Researcher: A lone tryptophan sits among the strands that form the binding site on our target, a carboxypeptidase regulatory-like domain-containing protein from Bacteroidota.

The target sequence is: MKNMKMTVLALGVMTAGLFAFKGLETGSIKGTVTPADGAVKAWALSATDTLKADIMNGAFEIVNVKPGDYRLIIEAKAPYKSTAKDGVSVKDAQPTDVGEIKLDQ

The starting binder is a nanobody: QGQLVESGGGLVQPGGSLRLSCADAGSTFSSDLIAWYRQAPGKERELVARIVLEFFPGYADFVKGRFTISRDNAKSTLYLQMNSLKPEDTAMYYCARINDGSPASEFYWGQGTRVTVSA

Backbone model:
Amino acid sequence: MKNMKMTVLALGVMTAGLFAFKGLETGSIKGTVTPADGAVKAWALSATDTLKADIMNGAFEIVNVKPGDYRLIIEAKAPYKSTAKDGVSVKDAQPTDVGEIKLDQ
Amino acid sequence: QGQLVESGGGLVQPGGSLRLSCADAGSTFSSDLIAWYRQAPGKERELVARIVLEFFPGYADFVKGRFTISRDNAKSTLYLQMNSLKPEDTAMYYCARINDGSPASEFYWGQGTRVTVSA
């Protein structure tokens, strides 16, 4: 792994051994925002982890989320206000759908 | 490629207050998660507070309302207002940029500012 400087990007044998297989046991946080072009990024924060995903056509999915409780933050763009949703519980290997998040001005 | 510089530490009596500052000239400050960590002698570094954007602070349980994190993106400055300080708050305090769930070895750290709380 440490001696694979050119090839590490191709297969997930990099970073810490078989790291890609550990990610298969995680969940995700997904949802939508309205209006679809009102936000750019979603953030998931737990006591220990910070994850993010881009919002594309008003949809997002934050992947590789360990089970736990998260605060979801939607990073909006003007004129919309960024917002947060607490109490997002992620279960092992299950997607968590937070539904539609309507942005305010 | 900004450099993080902490200031505002010092010696203070129990019950006192300090305001820590972290300056960052880097262009990524406003788009990154920024946090305060501390490390007491003989202990591992631990999260104190983090903030996403200007509006979404989070705190470790031991803070119990005594500290307030804030940031001023126009000045590229992160603050930690520490009130009701206790001897167990004695530590080196660090500002860090946290880009995602990456290991701590991938964080950008400042040099730290020392806080000592004693009679």
């Amino acid at each position: 792994m440490k001696n694979m400087k050119m090839t590490v990007l191709a297969l997930g044998v990099m970073t810490a051994g078989l790291f890609a297989f550990k990610g298969l046991e995680t969940g995700s946080i997904k949802g939508t925002v309205t209006p679809a072009d009102g936000a750019v990024k979603a953030w998931a924060l737990s006591a220990t982890d910070t994850l993010k995903a881009d919002i594309m056509n008003g949809a997002f999915e934050i992947v590789n989320v360990k089970p736990g409780d998260y605060r979801l933050i939607i990073e909006a763009k003007a004129p919309y206000k960024s917002t947060a949703k607490d109490g997002v519980s992620v279960k092992d290997a299950q997607p968590t759908d937070v539904g539609e998040i309507k942005l305010d001005q | 490629q900004g450099q993080l510089v902490e200031s505002g530490g010092g010696l203070v009596q129990p019950g006192g207050s300090l305001r820590l500052s972290c300056a960052d000239a880097g262009s990524t400050f406003s788009s990154d998660l920024i946090a305060w960590y501390r490390q007491a002698p003989g202990k591992e570094r631990e999260l104190v507070a983090r903030i996403v954007l200007e509006f979404f602070p989070g705190y470790a349980d031991f803070v119990k309302g005594r500290f307030t994190i804030s940031r001023d993106n126009a000045k590229s400055t992160l603050y930690l207002q520490m009130n009701s300080l206790k001897p167990e708050d004695t530590a080196m305090y660090y500002c860090a940029r946290i880009n995602d769930g990456s290991p701590a070895s991938e964080f950008y750290w400042g040099q730290g500012t020392r806080v000592t709380v004693s009679a």

How do they meet?

Modeller: None of these binders has been made or assayed, so every structure and outcome is a prediction. Numbering runs sequentially along each chain, without an antibody scheme.

The binder leans mostly on CDR2. Its Val52 rests against target Trp43, Leu45 and Ile73, and its Phe56 against target Ile73, Ser82 and Ala84. Binder Arg50 lies on target Leu45 and hydrogen-bonds to the backbone of target Ser46, while binder Leu53 meets target Glu75. In CDR1, Leu33 touches target Thr50.

Researcher: Does Leu53→Asp improve this binder's affinity?

Modeller: No, predicted affinity drops. The leucine rests against target Glu75, whereas the mutant has no reliable pose. Placing one carboxylate beside another probably causes repulsion.

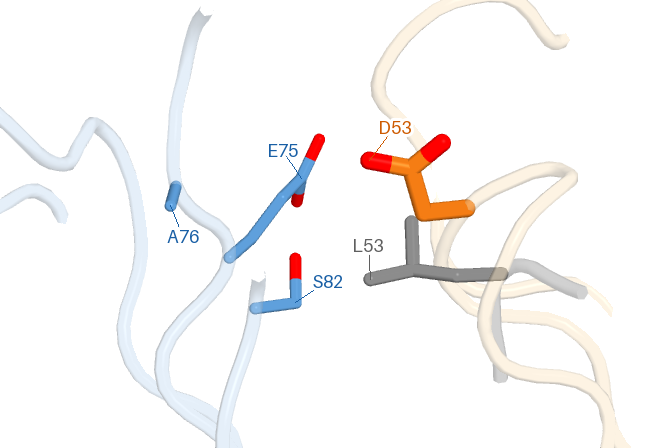
Leu53→Asp near target Glu75, Ala76 and Ser82, with the old side chain gray, the new one orange and target residues blue. Each close-up shows one of several predicted models, with close polar atoms joined by dashes; the discussion ignores those that don't recur across predictions.

Researcher: Suppose Ser31→Val, Asp32→Trp, Phe56→Tyr and Asn99→Trp come in together. Is binding predicted to drop?

Modeller: Yes, it is predicted to drop. Originally, Ser31 and Asp32 in CDR1 graze target Trp43, Asn99 in CDR3 grazes target Lys52, and binder Phe56 covers the patch around target Ile73. The mutant cannot be placed with confidence. Two tryptophans may crowd the interface, but no single replacement can be blamed.

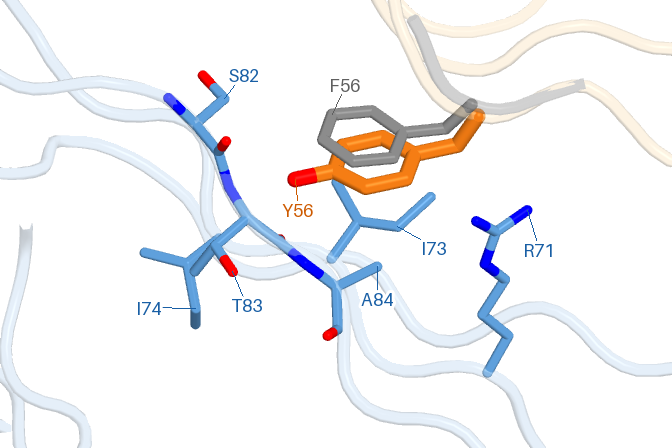
Phe56→Tyr near target Ile73, Ser82 and Ala84, with the mutant laid onto the earlier pose.

Researcher: Phe56→Ile: keep or toss?

Modeller: Toss; modelled binding worsens. The ring spans target Ile73, Ser82 and Ala84, and with isoleucine no convincing pose emerges. Hydrophobicity alone seems insufficient, perhaps because a branched side chain lacks the ring's reach and flat face.

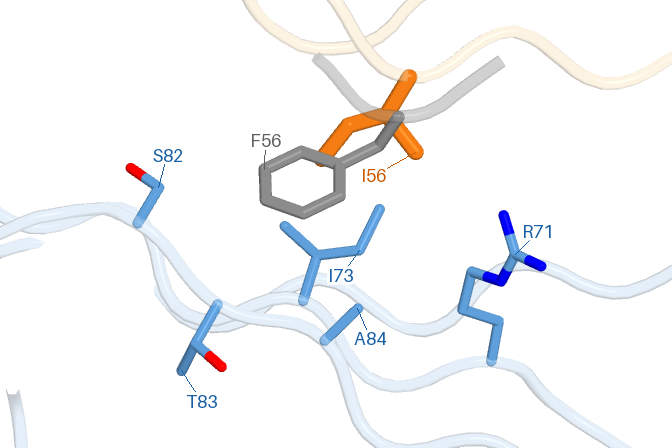
Phe56→Ile beside target Ile73, Ser82 and Ala84.

Researcher: Is the binder worse after Asn99→Asp and Gly101→Asn?

Modeller: No, it is expected to bind about the same, so neither is kept. In CDR3, position 99 brushes target Lys52 either way. Asn101 now brushes it too, where glycine has no lasting contact, and binder Asp100 gains a backbone hydrogen bond to that lysine. These additions apparently count for little.

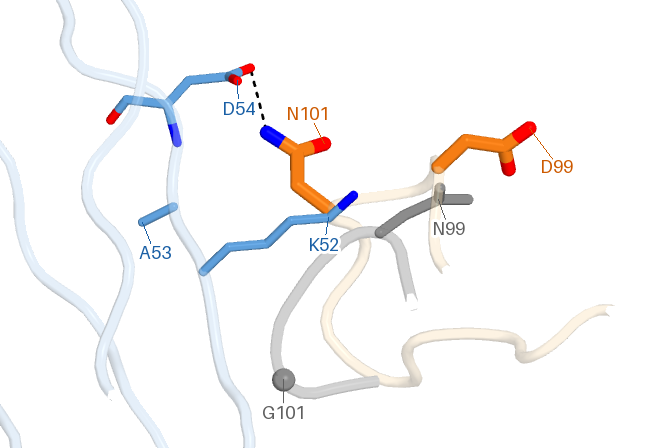
Asn99→Asp and Gly101→Asn near target Lys52, Ala53 and Asp54, with the old binder laid onto the new pose.

Researcher: Is the Val52→Phe mutant worse than the running best?

Modeller: Yes, it is predicted to be worse. Valine nestles among target Trp43, Leu45 and Ile73, while phenylalanine leaves the pose uncertain. That hydrophobic spot probably has too little room for a ring.

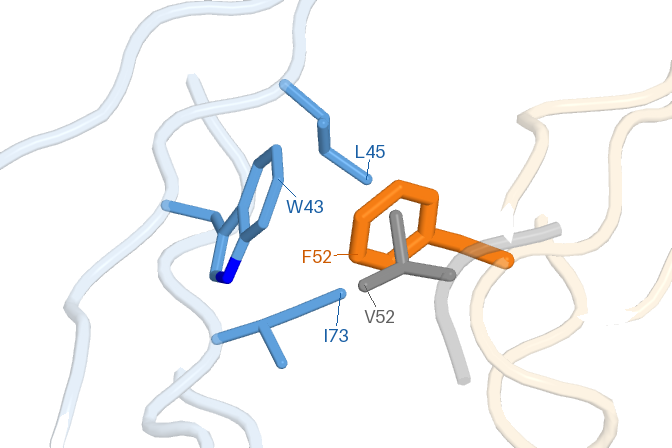
Val52→Phe among target Trp43, Leu45 and Ile73.

Researcher: Is a mutant with Arg50→Gln, Val52→Phe, Pro57→Trp and Gly101→Thr going to bind worse?

Modeller: Yes, worse by prediction, with no dependable pose. Binder Pro57 and Gly101 have no stable contacts to lose, but Arg50 and Val52 both engage the area around target Leu45. Val52→Phe is unfavorable alone, so this says little about the other replacements.

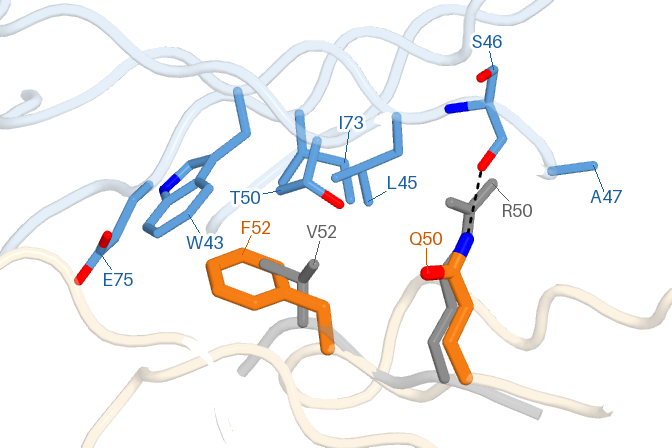
Val52→Phe and Arg50→Gln near target Trp43, Leu45, Ser46 and Ile73.

Researcher: Does Pro57→Tyr improve affinity?

Modeller: Yes, computed affinity improves, and this becomes the running best. Neither residue at this CDR2 position holds a lasting target contact, but the binder shifts. Its Arg50 now meets target Thr50, its Ile98 meets target Leu51, and its Asp100 forms a salt bridge with target Lys41, while its Val52 leaves target Ile73. The benefit looks indirect, perhaps from freeing a backbone that proline constrains.

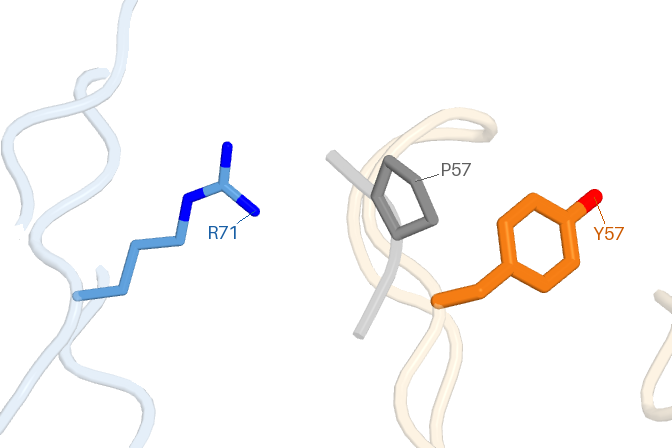
Pro57→Tyr with target Arg71.

Researcher: Assume Ile98→Asp is added. Is binding predicted to drop?

Modeller: No, it is predicted to stay level, and the running best stands. In CDR3, isoleucine touches target Trp43, Thr50, Leu51 and Lys52. Aspartate retains the Trp43 and Lys52 contacts and forms a salt bridge with the lysine. As the pose moves, binder Asp32 and Asp100 lose their own bridges to that lysine, and Asp32 pairs with target Lys41 instead. Gains and losses seem to cancel.

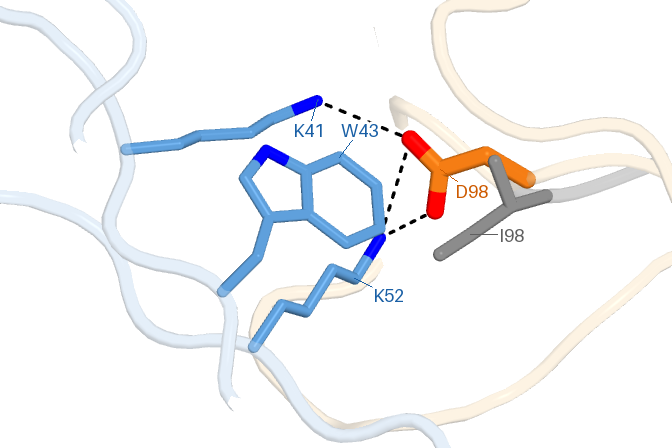
Ile98→Asp near target Lys41, Trp43 and Lys52, with the old binder laid onto the new pose.

Researcher: Ser105→Arg: keep or toss?

Modeller: Toss; predicted binding worsens. This CDR3 serine hydrogen-bonds to the backbone of target Lys52, and the arginine mutant finds no trustworthy pose. A long, positive side chain may fit poorly beside a lysine.

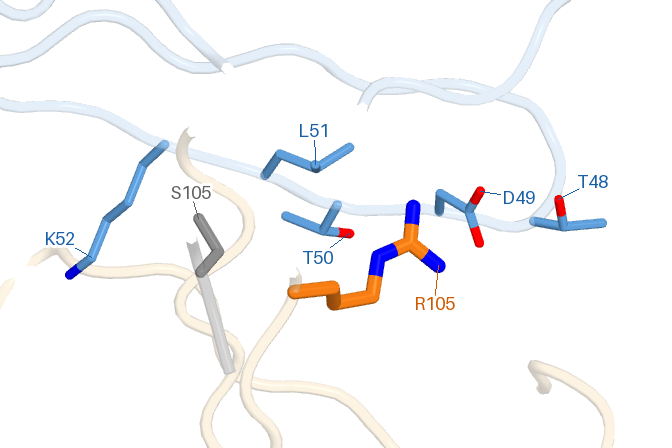
Ser105→Arg near target Thr50, Leu51 and Lys52, with the mutant laid onto the earlier pose.

Researcher: Is the binder worse after Phe56→Tyr and Ser105→Leu?

Modeller: Yes, it is modelled to bind worse. Tyrosine keeps the ring's contacts with target Ile73 and Ala84, leaves target Arg71, and hydrogen-bonds to the backbones of target Ser82 and Thr83. Leucine trades serine's hydrogen bond for packing against target Lys52. The binder also moves, costing its Arg50 hydrogen bonds to target Asp49 and Thr50, and its Asp32 the bridge to target Lys52. Those losses may outweigh the new bonds.

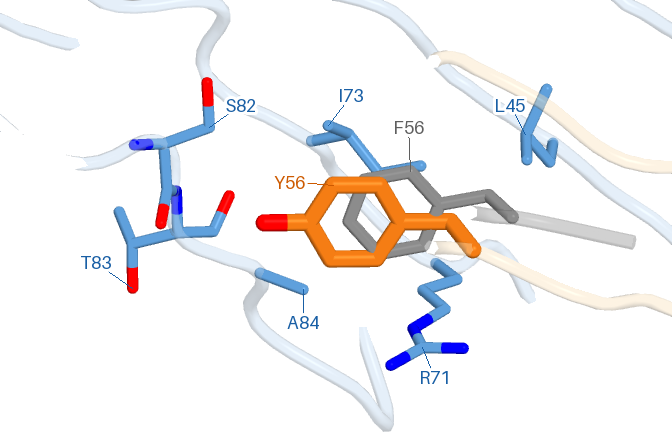
Phe56→Tyr near target Ile73, Ser82, Thr83 and Ala84.

Researcher: Is the Arg50→Ser mutant worse than the running best?

Modeller: Yes, it is predicted to be worse. Arginine lies along target Leu45 and Thr50, hydrogen-bonding to that threonine and to the backbones of target Ser46 and Asp49. Serine is presumably too short to reach this network, and its pose is unresolved.

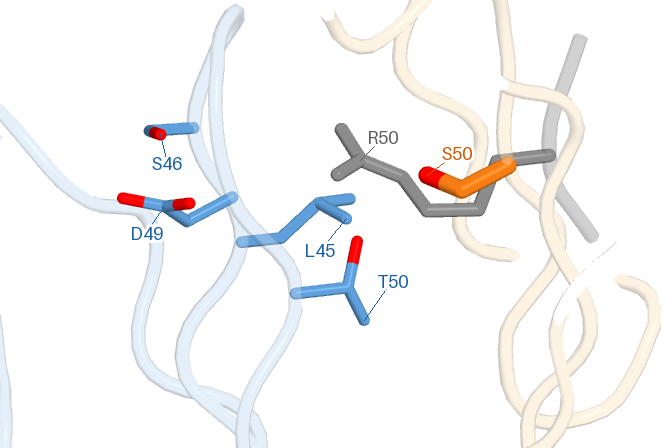
Arg50→Ser beside target Leu45, Ser46, Asp49 and Thr50.

Researcher: Is Ile34→His going to bind worse?

Modeller: Yes, weaker binding is expected. The CDR1 isoleucine sits against target Thr50, and histidine gives no credible placement. A polar ring may be a poor substitute for that aliphatic packing.

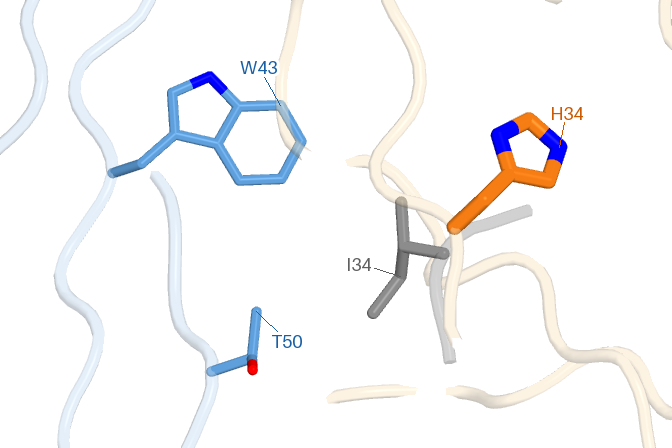
Ile34→His near target Trp43 and Thr50.

Researcher: Do Phe56→Tyr, Gly58→Ser, Asp100→Pro and Ser105→Leu together improve affinity?

Modeller: Yes, predicted affinity improves, and all four join the running best. In a shifted pose, binder Tyr56 again bonds to the backbones of target Ser82 and Thr83, and binder Leu105 swaps serine's hydrogen bond for packing along target Thr50, Leu51 and Lys52. Ser58 in CDR2 grazes target Leu45, where glycine has no regular contact. Binder Pro100 gives up aspartate's bridges to target Lys41 and Lys52, but also removes a negative charge near target Asp54.

The replacements at 56 and 105 fare worse as a pair, so Ser58, Pro100 or both make the difference here, possibly by easing repulsion or reshaping a loop.

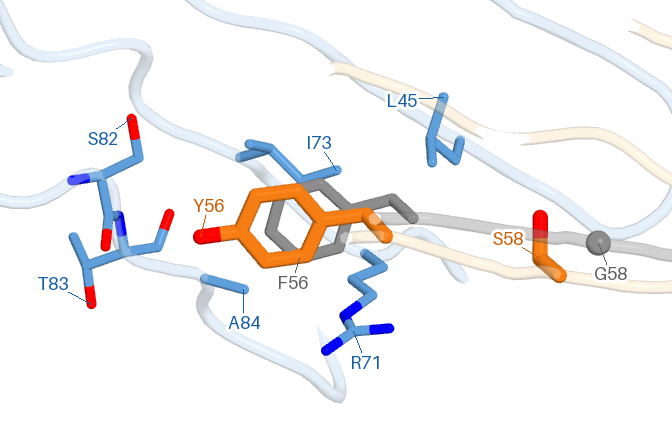
Phe56→Tyr and Gly58→Ser near target Leu45, Ile73, Ser82 and Thr83.

Researcher: Assume Ile98→Asp is introduced on this background. Is binding predicted to drop?

Modeller: No, it is predicted to rise, and the replacement is kept. Isoleucine here touches only target Trp43. Aspartate forms a salt bridge with target Lys52, and binder Asn99 gains a backbone hydrogen bond to that lysine, although binder Leu105 leaves it and binder Tyr56 loses its bond to target Thr83. Binder positions 32 and 100 no longer bridge to the lysine, which may explain why the same replacement now helps: it adds a pairing without displacing others.

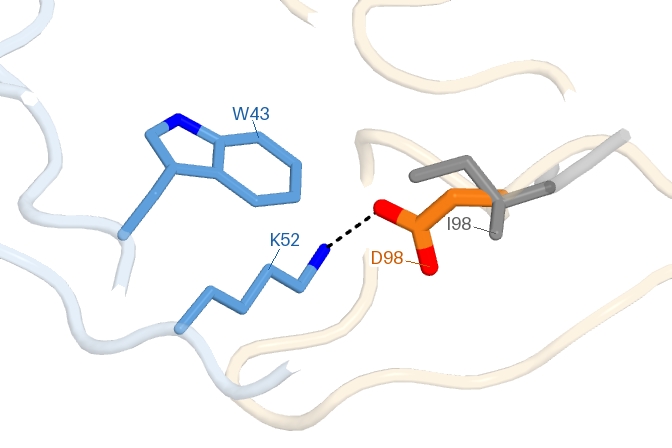
Ile98→Asp beside target Trp43 and Lys52.

Researcher: Tyr56→Thr: keep or toss?

Modeller: Toss; computed binding worsens. Tyrosine covers target Ile73 and Ala84, while threonine reaches only Ile73. Binder Phe55 picks up target Ser82, apparently without compensating. As with isoleucine, a branched side chain seems unable to stand in for the ring.

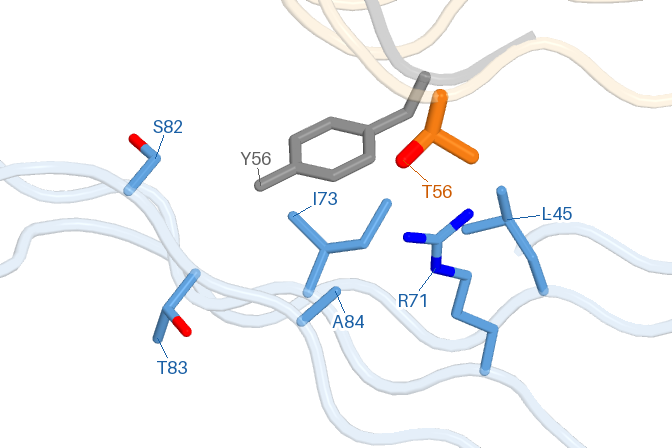
Tyr56→Thr near target Ile73, Ser82 and Ala84.

Researcher: Is the binder worse after Tyr56→Ala and Asp98→Asn?

Modeller: Yes, it is predicted to bind far worse. Alanine keeps target Ile73 but loses Ala84. Neutral asparagine only skims target Trp43 and Lys52, so the salt bridge disappears, as does binder Asn99's backbone bond. Weakening two anchors at once probably explains the large drop, though their shares cannot be separated.

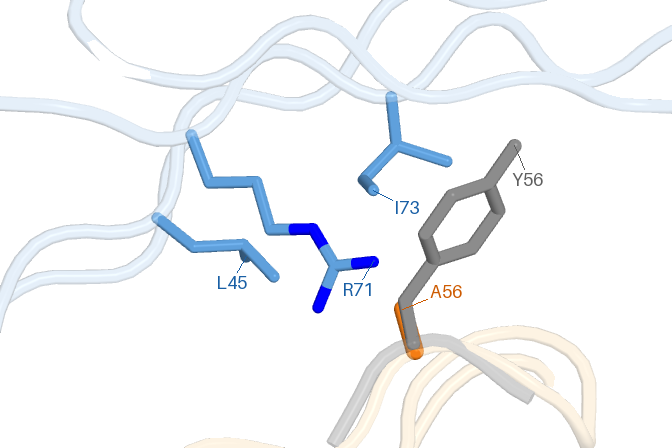
Tyr56→Ala near target Leu45, Arg71 and Ile73, with the old binder laid onto the new pose.

Researcher: Is the mutant with Leu33→Ser, Phe55→Thr, Asn99→Gly and Pro100→Leu worse than the running best?

Modeller: Yes, far worse in the predictions. Binder position 33 keeps target Trp43 but loses Thr50, and position 55 has no persistent contact either way. Gly99 loses the backbone bond to target Lys52, while Leu100 exchanges proline's backbone bond to target Lys41 for contact with target Thr50. Adding glycine and removing proline may loosen CDR3, but no replacement is isolated.

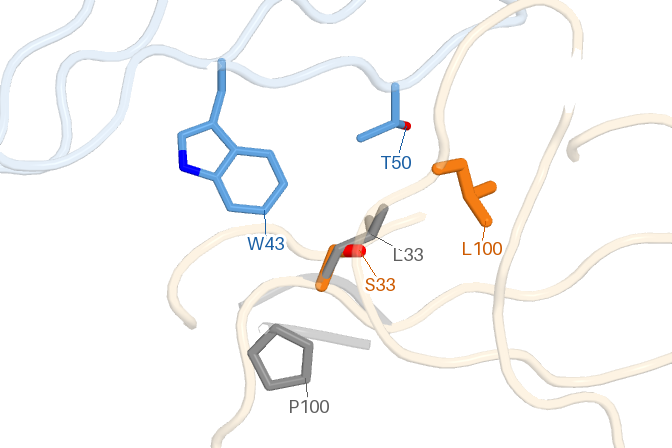
Pro100→Leu and Leu33→Ser near target Trp43 and Thr50, with the old binder laid onto the new pose.

Researcher: Is a mutant with Val52→Phe, Asp98→Val, Asn99→Tyr and Leu105→His going to bind worse?

Modeller: Yes, modelled binding is far worse, with no reliable pose. The running best uses these positions to hold the target's Trp43 patch, Lys52 and Thr50. Phenylalanine at 52 is unfavorable alone in the starting binder, and valine at 98 cannot form a salt bridge, so both plausibly contribute.

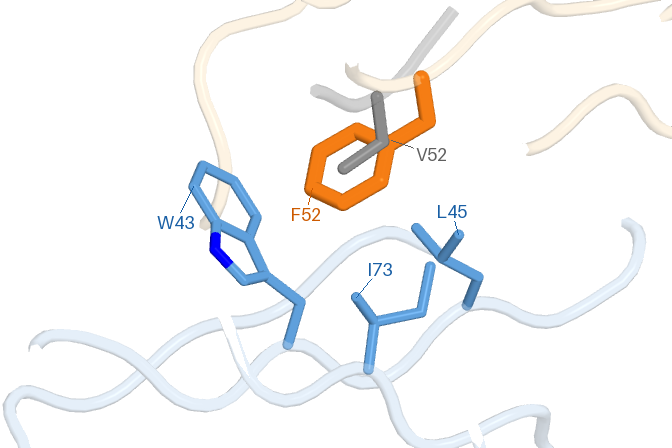
Val52→Phe beside target Trp43, Leu45 and Ile73.

Researcher: Do Ala104→Thr and Phe107→Leu improve affinity?

Modeller: Yes, predicted affinity improves, and both CDR3 replacements are kept. Position 104 only brushes target Lys52 before and after, and position 107 has no stable target contact in either form. The contacts do not explain this gain.

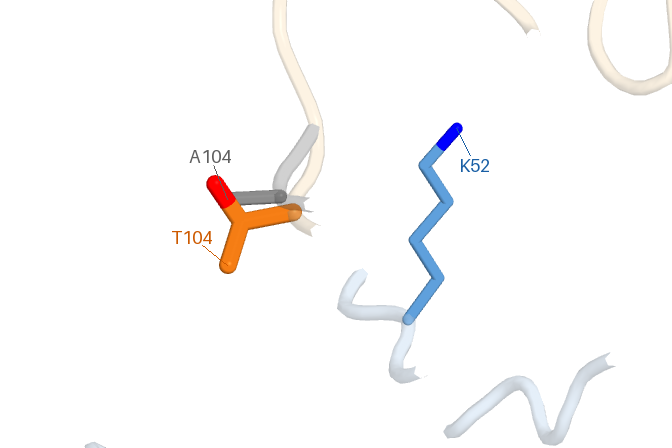
Ala104→Thr near target Lys52.

Researcher: Which design is best overall?

Modeller: That one, predicted to bind far better than the start, with a confidently modelled interface. It carries Phe56→Tyr, Pro57→Tyr, Gly58→Ser, Ile98→Asp, Asp100→Pro, Ala104→Thr, Ser105→Leu and Phe107→Leu.

Its sequence is: QGQLVESGGGLVQPGGSLRLSCADAGSTFSSDLIAWYRQAPGKERELVARIVLEFYYSYADFVKGRFTISRDNAKSTLYLQMNSLKPEDTAMYYCARDNPGSPTLELYWGQGTRVTVSA

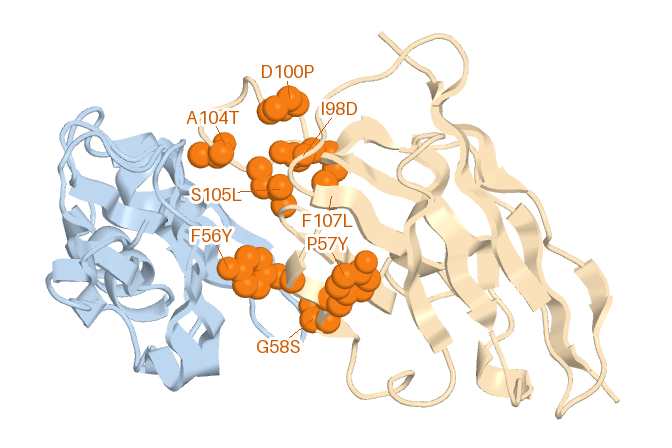
The whole final complex, with the target pale blue, the binder pale orange and side chains that differ from the start as orange spheres.

Researcher: What does this target want from a binder?

Modeller: In CDR2, the predictions favor a compact hydrophobic residue at 52 against target Trp43, Leu45 and Ile73, and an aromatic ring at 56 over target Ile73 and Ala84. They also favor arginine at 50, bonding to target Ser46, Asp49 and Thr50, leucine at 53 beside target Glu75, and tyrosine over proline at 57. In CDR1, the best design retains aliphatic residues at 33 and 34.

In CDR3, they favor aspartate at 98 facing target Lys52, apparently when no other acid already pairs with it. Backbone hydrogen bonds support it, from binder Asn99 and Ser102 to that lysine and from binder Pro100 to target Lys41, while binder Leu105 covers target Thr50.

They disfavor an acid at binder position 53, a bulky ring at 52, a nonaromatic residue at 56, a short side chain at 50, histidine at 34 and arginine at 105.